Client: The target is a C4-type zinc ribbon domain-containing protein from Lentisphaera.

Target sequence: MTRGPYTTLLKIQELELVLKESQALHGEEKEAQELSEKIDALKSDVPERTLKHFDRFRKNGVGITKEVDGRCRACNMVIPQGTLNRMNSGKEEPVCPTCQVYLYLSVYNWEN

Starting minibinder: SERLRRAVERGARFAGASPEAAERVYRFLSEISLEELREIVREARRESSTGLFAYRVGRKLLRIAASSGKSSFSDSKSAFMYFLIGRAILILLQ

The predicted pose of the binder on its target:
Amino acid sequence: MTRGPYTTLLKIQELELVLKESQALHGEEKEAQELSEKIDALKSDVPERTLKHFDRFRKNGVGITKEVDGRCRACNMVIPQGTLNRMNSGKEEPVCPTCQVYLYLSVYNWEN
Amino acid sequence: SERLRRAVERGARFAGASPEAAERVYRFLSEISLEELREIVREARRESSTGLFAYRVGRKLLRIAASSGKSSFSDSKSAFMYFLIGRAILILLQ
């Protein structure tokens, strides 16, 4: 099952890392304006509560990470199977019970 | 080529790029051999973030093109364009 806000959070996360790198290399240059506008547009599609949680628990630019084989790729802890089952079925918000970052669940069928 | 066009389209869809931006990326990359693109990726500093790596690849390619005086990818001082170019290259070569 695919959740729209979590795909959007992945995009926001990746583009914000690019923005930070661009600003470090260019200083006050205007080259980052288009990127910043794209990020703001993406954020407008995400519920305010979701963005607050994402920002609150992100570390080193990571507020959403992949779940692979029942593990959180941000903290590498195993997700209890009961919790994983509820998240996969949509009955529980996909958040790592250990580090609180959002999980892009492997069942979402990420298209690379 | 068809593979290149599909790679550009996928990268543009990820970032919400305009069709005009996507077409400019396609035209620019269509003039560069696959081997040259592979070399740029090999020489670019690796990063765990795919977005950062894409940005670095695209920036490196455009700086080389600009220094040779052959690129008229005018006013591509955009971090967004660097990212789009690099993203397309990485998709193409995966």

Consultant: All structures and binding outcomes here are computer predictions, not measurements.

Client: Evaluate the binder edits Leu52→Tyr/Ser78→Ala: better binder, worse, or equivalent?

Consultant: Worse, as predicted. Leu52, in the binder's fourth helix, packs against target Leu17 and Glu21; tyrosine keeps only Glu21. Loop residue Ser78 gives up its hydrogen bond to target Glu34, and alanine rests against Glu31. The binder shifts, breaking its Arg56 salt bridge to target Glu21. Either edit could be responsible.

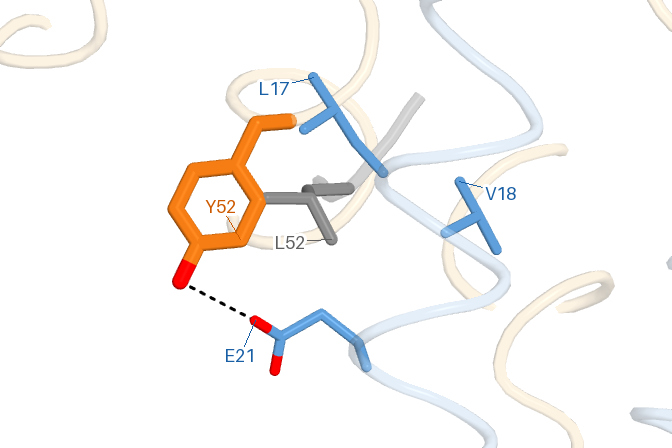
Leu52→Tyr beside target Leu17, Val18 and Glu21, with the old side chain gray, the new orange and target residues blue. Dashes in these pictures mark polar contacts in a single prediction; the description keeps to bonds found in a majority of the models.

Client: How would Tyr55→Trp/Ser78→Ala change engagement with the target?

Consultant: It greatly weakens predicted engagement. Tyr55, also in helix four, lies against target Val18, Glu21 and Ser22 and hydrogen-bonds to His26. The variant has no reliable placement. Since the previous variant still docks with Ala78, I suspect the bulkier tryptophan.

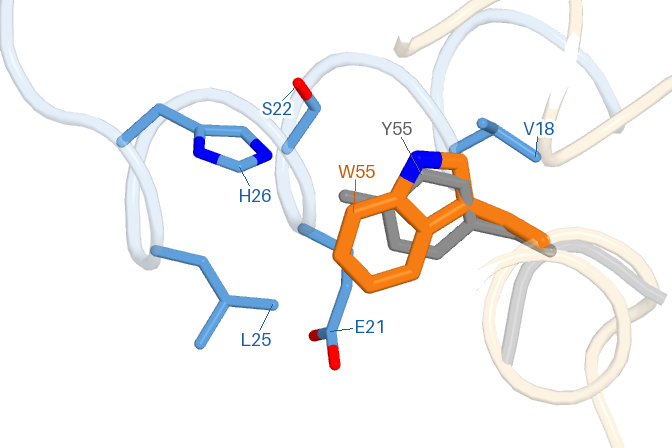
Tyr55→Trp overlaid on the earlier pose, near target Val18, Glu21, Ser22 and His26.

Client: Does Tyr82→Arg make this a weaker binder?

Consultant: No, a stronger one in the model, and it becomes the incumbent. In the binder's sixth helix, tyrosine grazes target His26 and arginine only brushes Leu25, while binder Ser78 loses its bond to target Glu34. These contacts don't explain the gain, though a positive charge may suit this glutamate-rich surface.

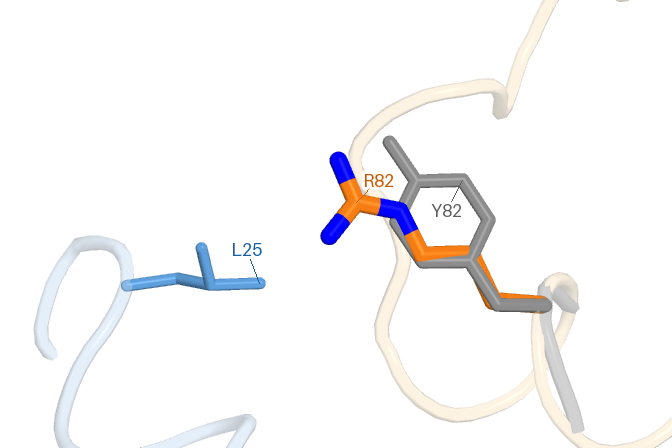
Tyr82→Arg beside target Leu25, with the old binder overlaid on the new pose.

Client: Should I expect Phe83→Leu/Ile91→Leu to leave binding intact, or change it?

Consultant: Expect a change for the worse from the incumbent. Both sit in helix six. Leucine preserves Phe83's contact with target Val18, while position 91 loses a faint touch on target Asn112. The smaller side chain may cover Val18 less well, but the edits aren't separated.

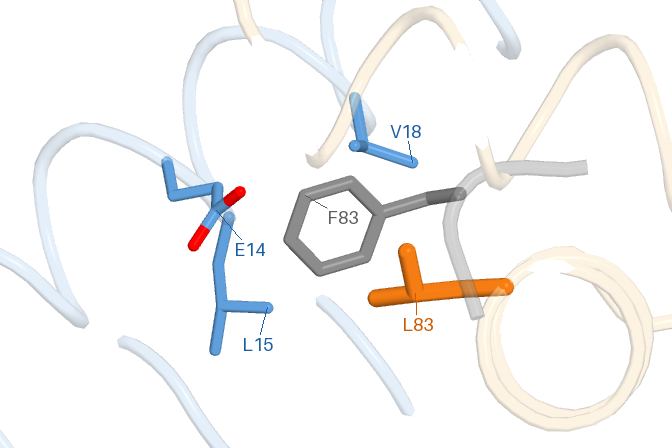
Phe83→Leu near target Glu14, Leu15 and Val18.

Client: Is Arg10→Tyr/Tyr55→Arg predicted to strengthen or weaken binding?

Consultant: Predicted to weaken it. Arg10, in helix one, skims target Glu111 and Asn112, and the incumbent's Tyr55 packs against target Glu21. Neither replacement holds a steady contact. Binder Arg82 gains a salt bridge to Glu21, apparently too little to compensate.

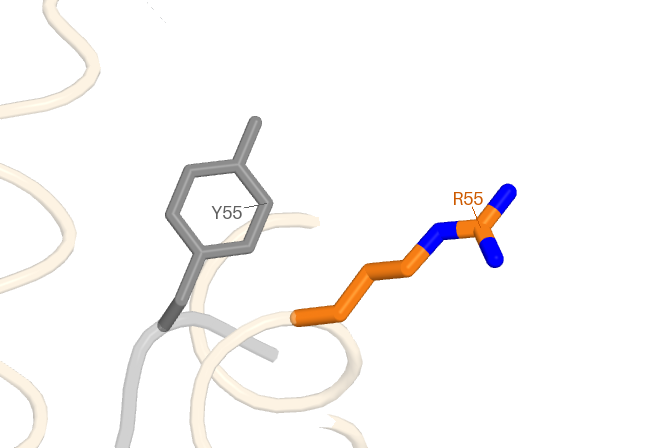
Tyr55→Arg, with the old binder overlaid on the new pose and no target residue close enough to draw.

Client: Evaluate Ala79→Pro/Arg82→Tyr: better, worse, or equivalent?

Consultant: A worse binder, by prediction. Ala79, at the start of helix six, sits against target Glu21 and Ser22; proline touches Ser22, Glu31, Ala32 and Leu35. Tyr82 loses arginine's light contact with target Leu25. Undoing the earlier gain at 82 could explain the drop, so proline's effect is unclear.

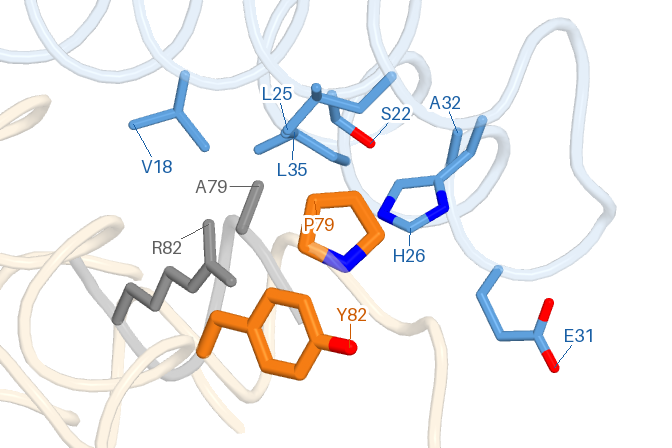
Ala79→Pro/Arg82→Tyr near target Ser22, Leu25, Glu31, Ala32 and Leu35.

Client: How would Ala79→Tyr/Phe83→Arg change engagement?

Consultant: Predicted engagement falls sharply. Ala79 fits against target Glu21 and Ser22, and Phe83 against Val18, but the variant finds no dependable pose. Tyrosine may crowd a tight spot, and arginine brings charge to a hydrophobic contact; either might suffice.

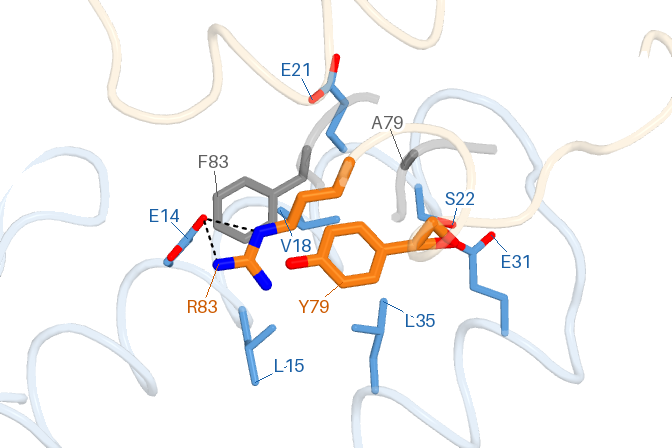
Ala79→Tyr/Phe83→Arg near target Val18, Glu21 and Ser22.

Client: Does Tyr55→Ile make this a weaker binder?

Consultant: Yes, the model has it weaker. Isoleucine keeps the contact with target Glu21 and adds Val18, and binder Arg59 forms a salt bridge to Glu21. The extra contacts don't account for a loss; perhaps tyrosine's flat ring fits this helix face better than a branched side chain.

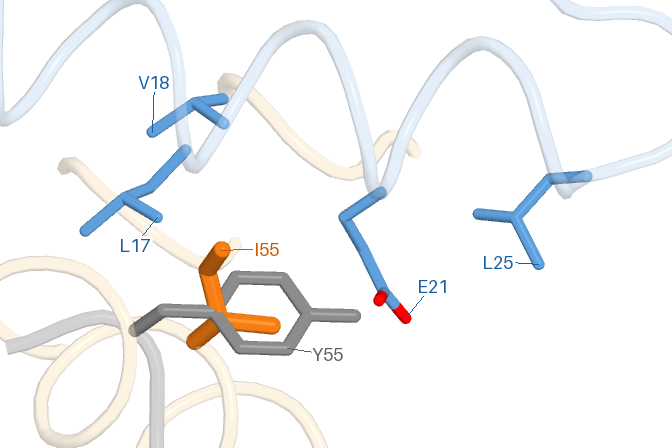
Tyr55→Ile near target Leu17, Val18, Glu21 and Leu25.

Client: Should I expect Phe14→Tyr/Tyr55→Ala to leave binding intact, or change it?

Consultant: Change it for the worse, the prediction says. Binder Phe14, in helix one, packs against target Lys11, Glu14 and Asn112; tyrosine keeps Lys11 and hydrogen-bonds to Glu14. Ala55 hardly reaches target Glu21, which gains salt bridges from binder Arg59 and Arg82. Losing the ring at 55 is a plausible cause, though not isolated here.

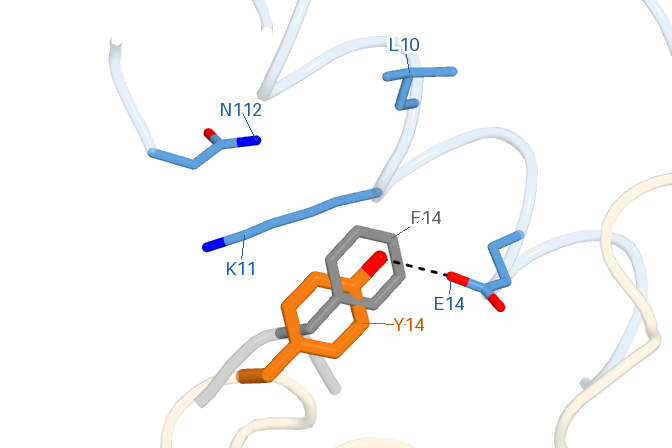
Phe14→Tyr near target Leu10, Lys11, Glu14 and Asn112.

Client: Is Tyr55→Arg/Phe80→Ala predicted to strengthen or weaken binding?

Consultant: Predicted to weaken it greatly. Tyr55 leans on target Glu21, and Phe80, in helix six, on target Glu31, Leu35 and Lys38. Without both rings, no convincing complex emerges. An earlier Arg55 variant still docks, which suggests that Phe80's packing matters.

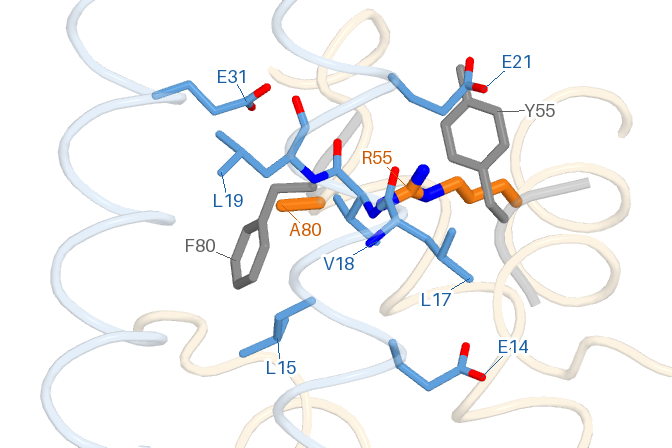
Tyr55→Arg/Phe80→Ala overlaid on the earlier pose, near target Val18, Glu21 and Glu31.

Client: Evaluate Phe83→Ala: better, worse, or equivalent?

Consultant: A far worse binder, as modelled. Trimming the ring that covers target Val18 to a methyl group is enough to leave the binder without a reliable pose. Phe83 appears to be a hydrophobic anchor.

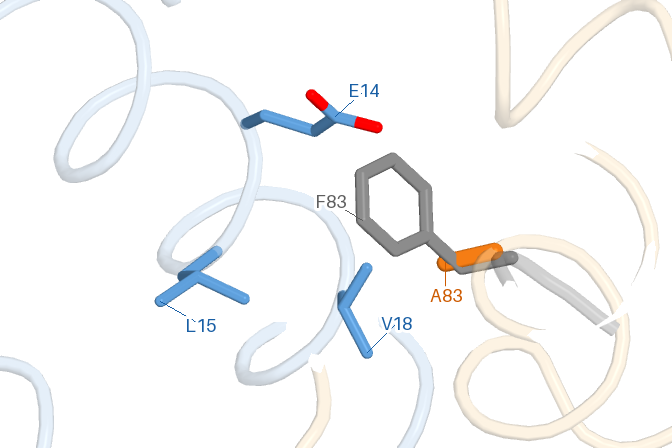
Phe83→Ala near target Glu14, Leu15 and Val18.

Client: How would Gly16→Leu/Arg82→Tyr change engagement?

Consultant: It severely weakens predicted engagement. Binder Gly16, in a loop, hydrogen-bonds through its backbone to target Lys38, and Arg82 brushes target Leu25. The variant's placement is uncertain. The starting design docks with Tyr82, which implicates leucine: the loop may need glycine's flexibility or small size.

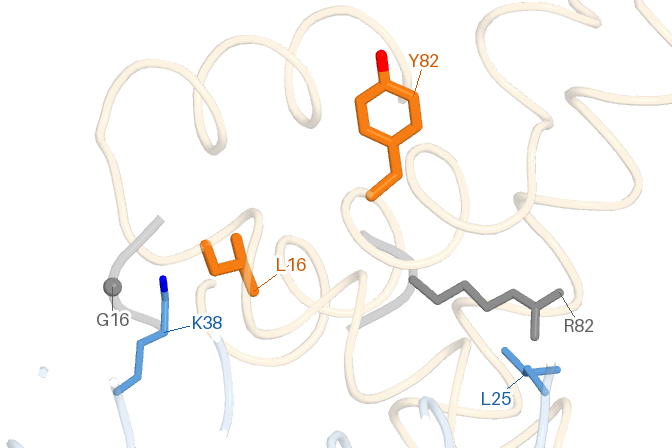
Gly16→Leu/Arg82→Tyr overlaid on the earlier pose, near target Leu25 and Lys38.

Client: Does Phe83→Tyr make this a weaker binder?

Consultant: Yes, weaker by prediction. Tyrosine retains target Val18, adds packing against Glu14 and Leu15, and hydrogen-bonds to Glu14. More contact doesn't help here, possibly because burying a hydroxyl beside hydrophobic residues costs more than the bond returns.

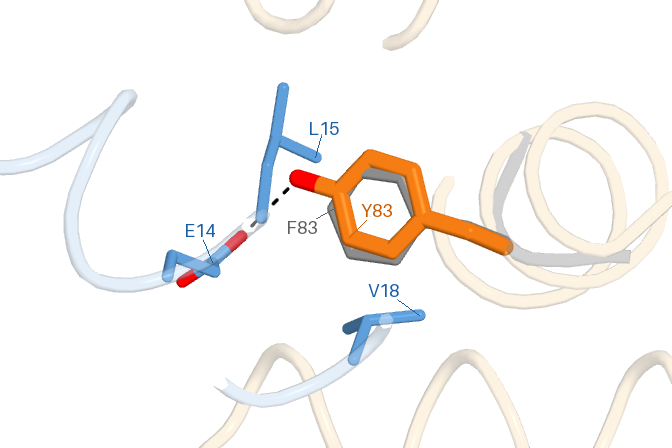
Phe83→Tyr near target Glu14, Leu15 and Val18, with the old binder overlaid on the new pose.

Client: Should I expect Gly16→Leu/Leu52→Arg to leave binding intact, or change it?

Consultant: Expect a large change for the worse. Gly16 bonds to target Lys38 and Leu52 packs against target Leu17 and Glu21, whereas the variant settles into no trustworthy pose. Both Leu16 variants behave this way, so arginine's own effect can't be judged.

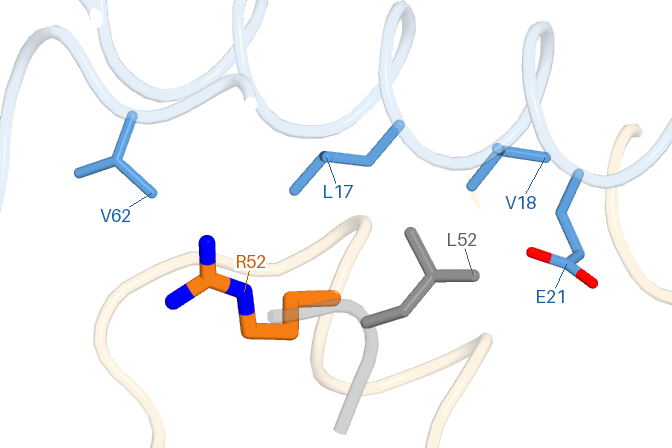
Leu52→Arg near target Leu17, Val18, Glu21 and Val62.

Client: Is Arg13→Gly predicted to strengthen or weaken binding?

Consultant: Neither; predicted binding stays about the same, and the incumbent stands. Arginine and glycine both just graze target Lys11 from helix one, so this side chain seems to contribute little.

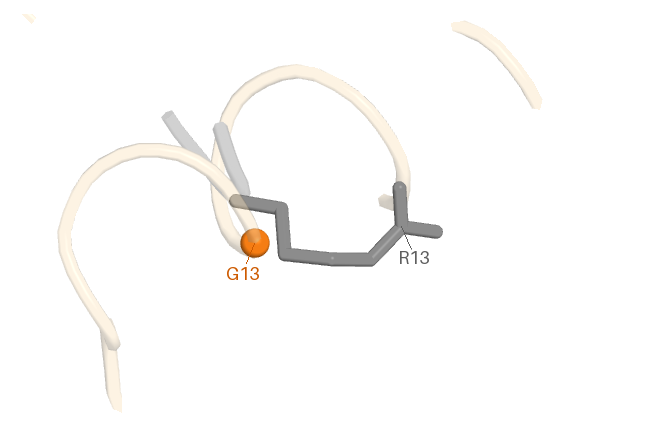
Arg13→Gly, with no target residue close enough to draw.

Client: Evaluate Phe14→Trp/Ala44→Asn: better, worse, or equivalent?

Consultant: A better binder in the prediction, and the new incumbent. Tryptophan keeps phenylalanine's packing on target Lys11 and Glu14, trades Asn112 for Thr7 and Leu10, and hydrogen-bonds to Glu14 as the pose shifts. Its larger ring offers both nonpolar surface and an NH donor. Position 44, in helix three, makes no steady contact before or after, so tryptophan is the likelier cause, though it isn't tried alone.

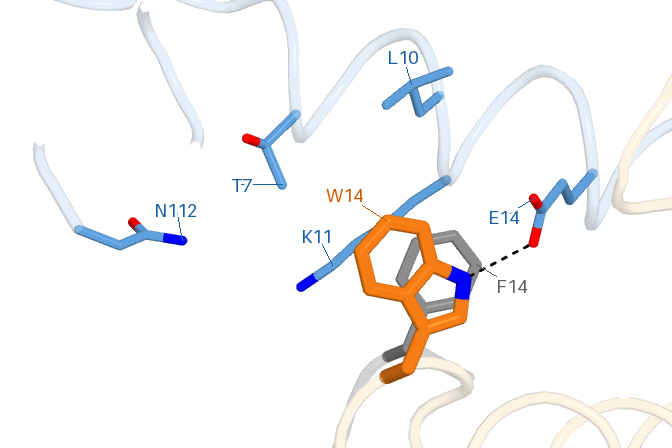
Phe14→Trp near target Thr7, Leu10, Lys11, Glu14 and Asn112.

Client: Which design comes out best overall?

Consultant: The one carrying Phe14→Trp/Ala44→Asn/Tyr82→Arg. It is predicted to bind far better than the start, with a confidently modelled interface.

Its sequence: SERLRRAVERGARWAGASPEAAERVYRFLSEISLEELREIVRENRRESSTGLFAYRVGRKLLRIAASSGKSSFSDSKSAFMRFLIGRAILILLQ

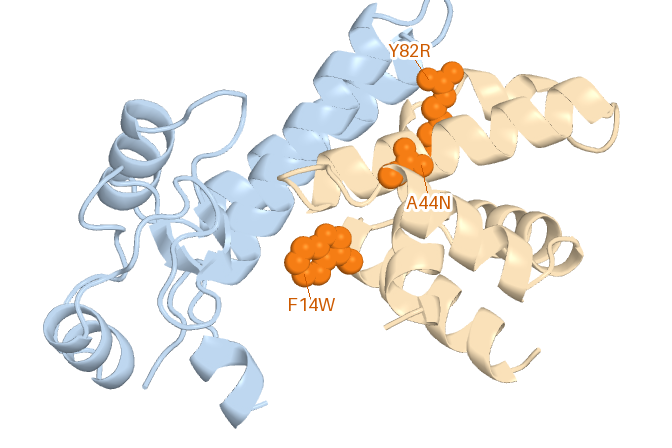
The final complex, target pale blue and binder pale orange, with side chains that differ from the start as orange spheres.

Client: What does this target want from a binder?

Consultant: The predictions favor aromatic and hydrophobic side chains along the target helix running from Thr7 to Ser22. Binder Trp14 covers target Thr7, Leu10, Lys11 and Glu14. Binder Leu52 and Tyr55 share target Leu17, with the tyrosine also on Glu21. Binder Phe80 and Phe83 meet at target Val18, Phe80 reaching Leu35 as well, and little Ala79 fits against target Glu21 and Ser22.

Polar contacts complete the modelled interface. Target Glu14 takes a hydrogen bond from binder Trp14 and a salt bridge from Arg87. Target Glu31 bonds to binder Ser78 and through backbone links to Ala79 and Phe80, and target Lys38 to the backbone of binder Gly16. Arginine is favored over tyrosine at binder position 82, despite little direct contact.

The predictions argue against shrinking Phe83 or making it polar, replacing Tyr55, or putting bulk at Gly16. On evidence from paired edits only, they also discourage stripping Phe80's ring or placing a large residue at 79.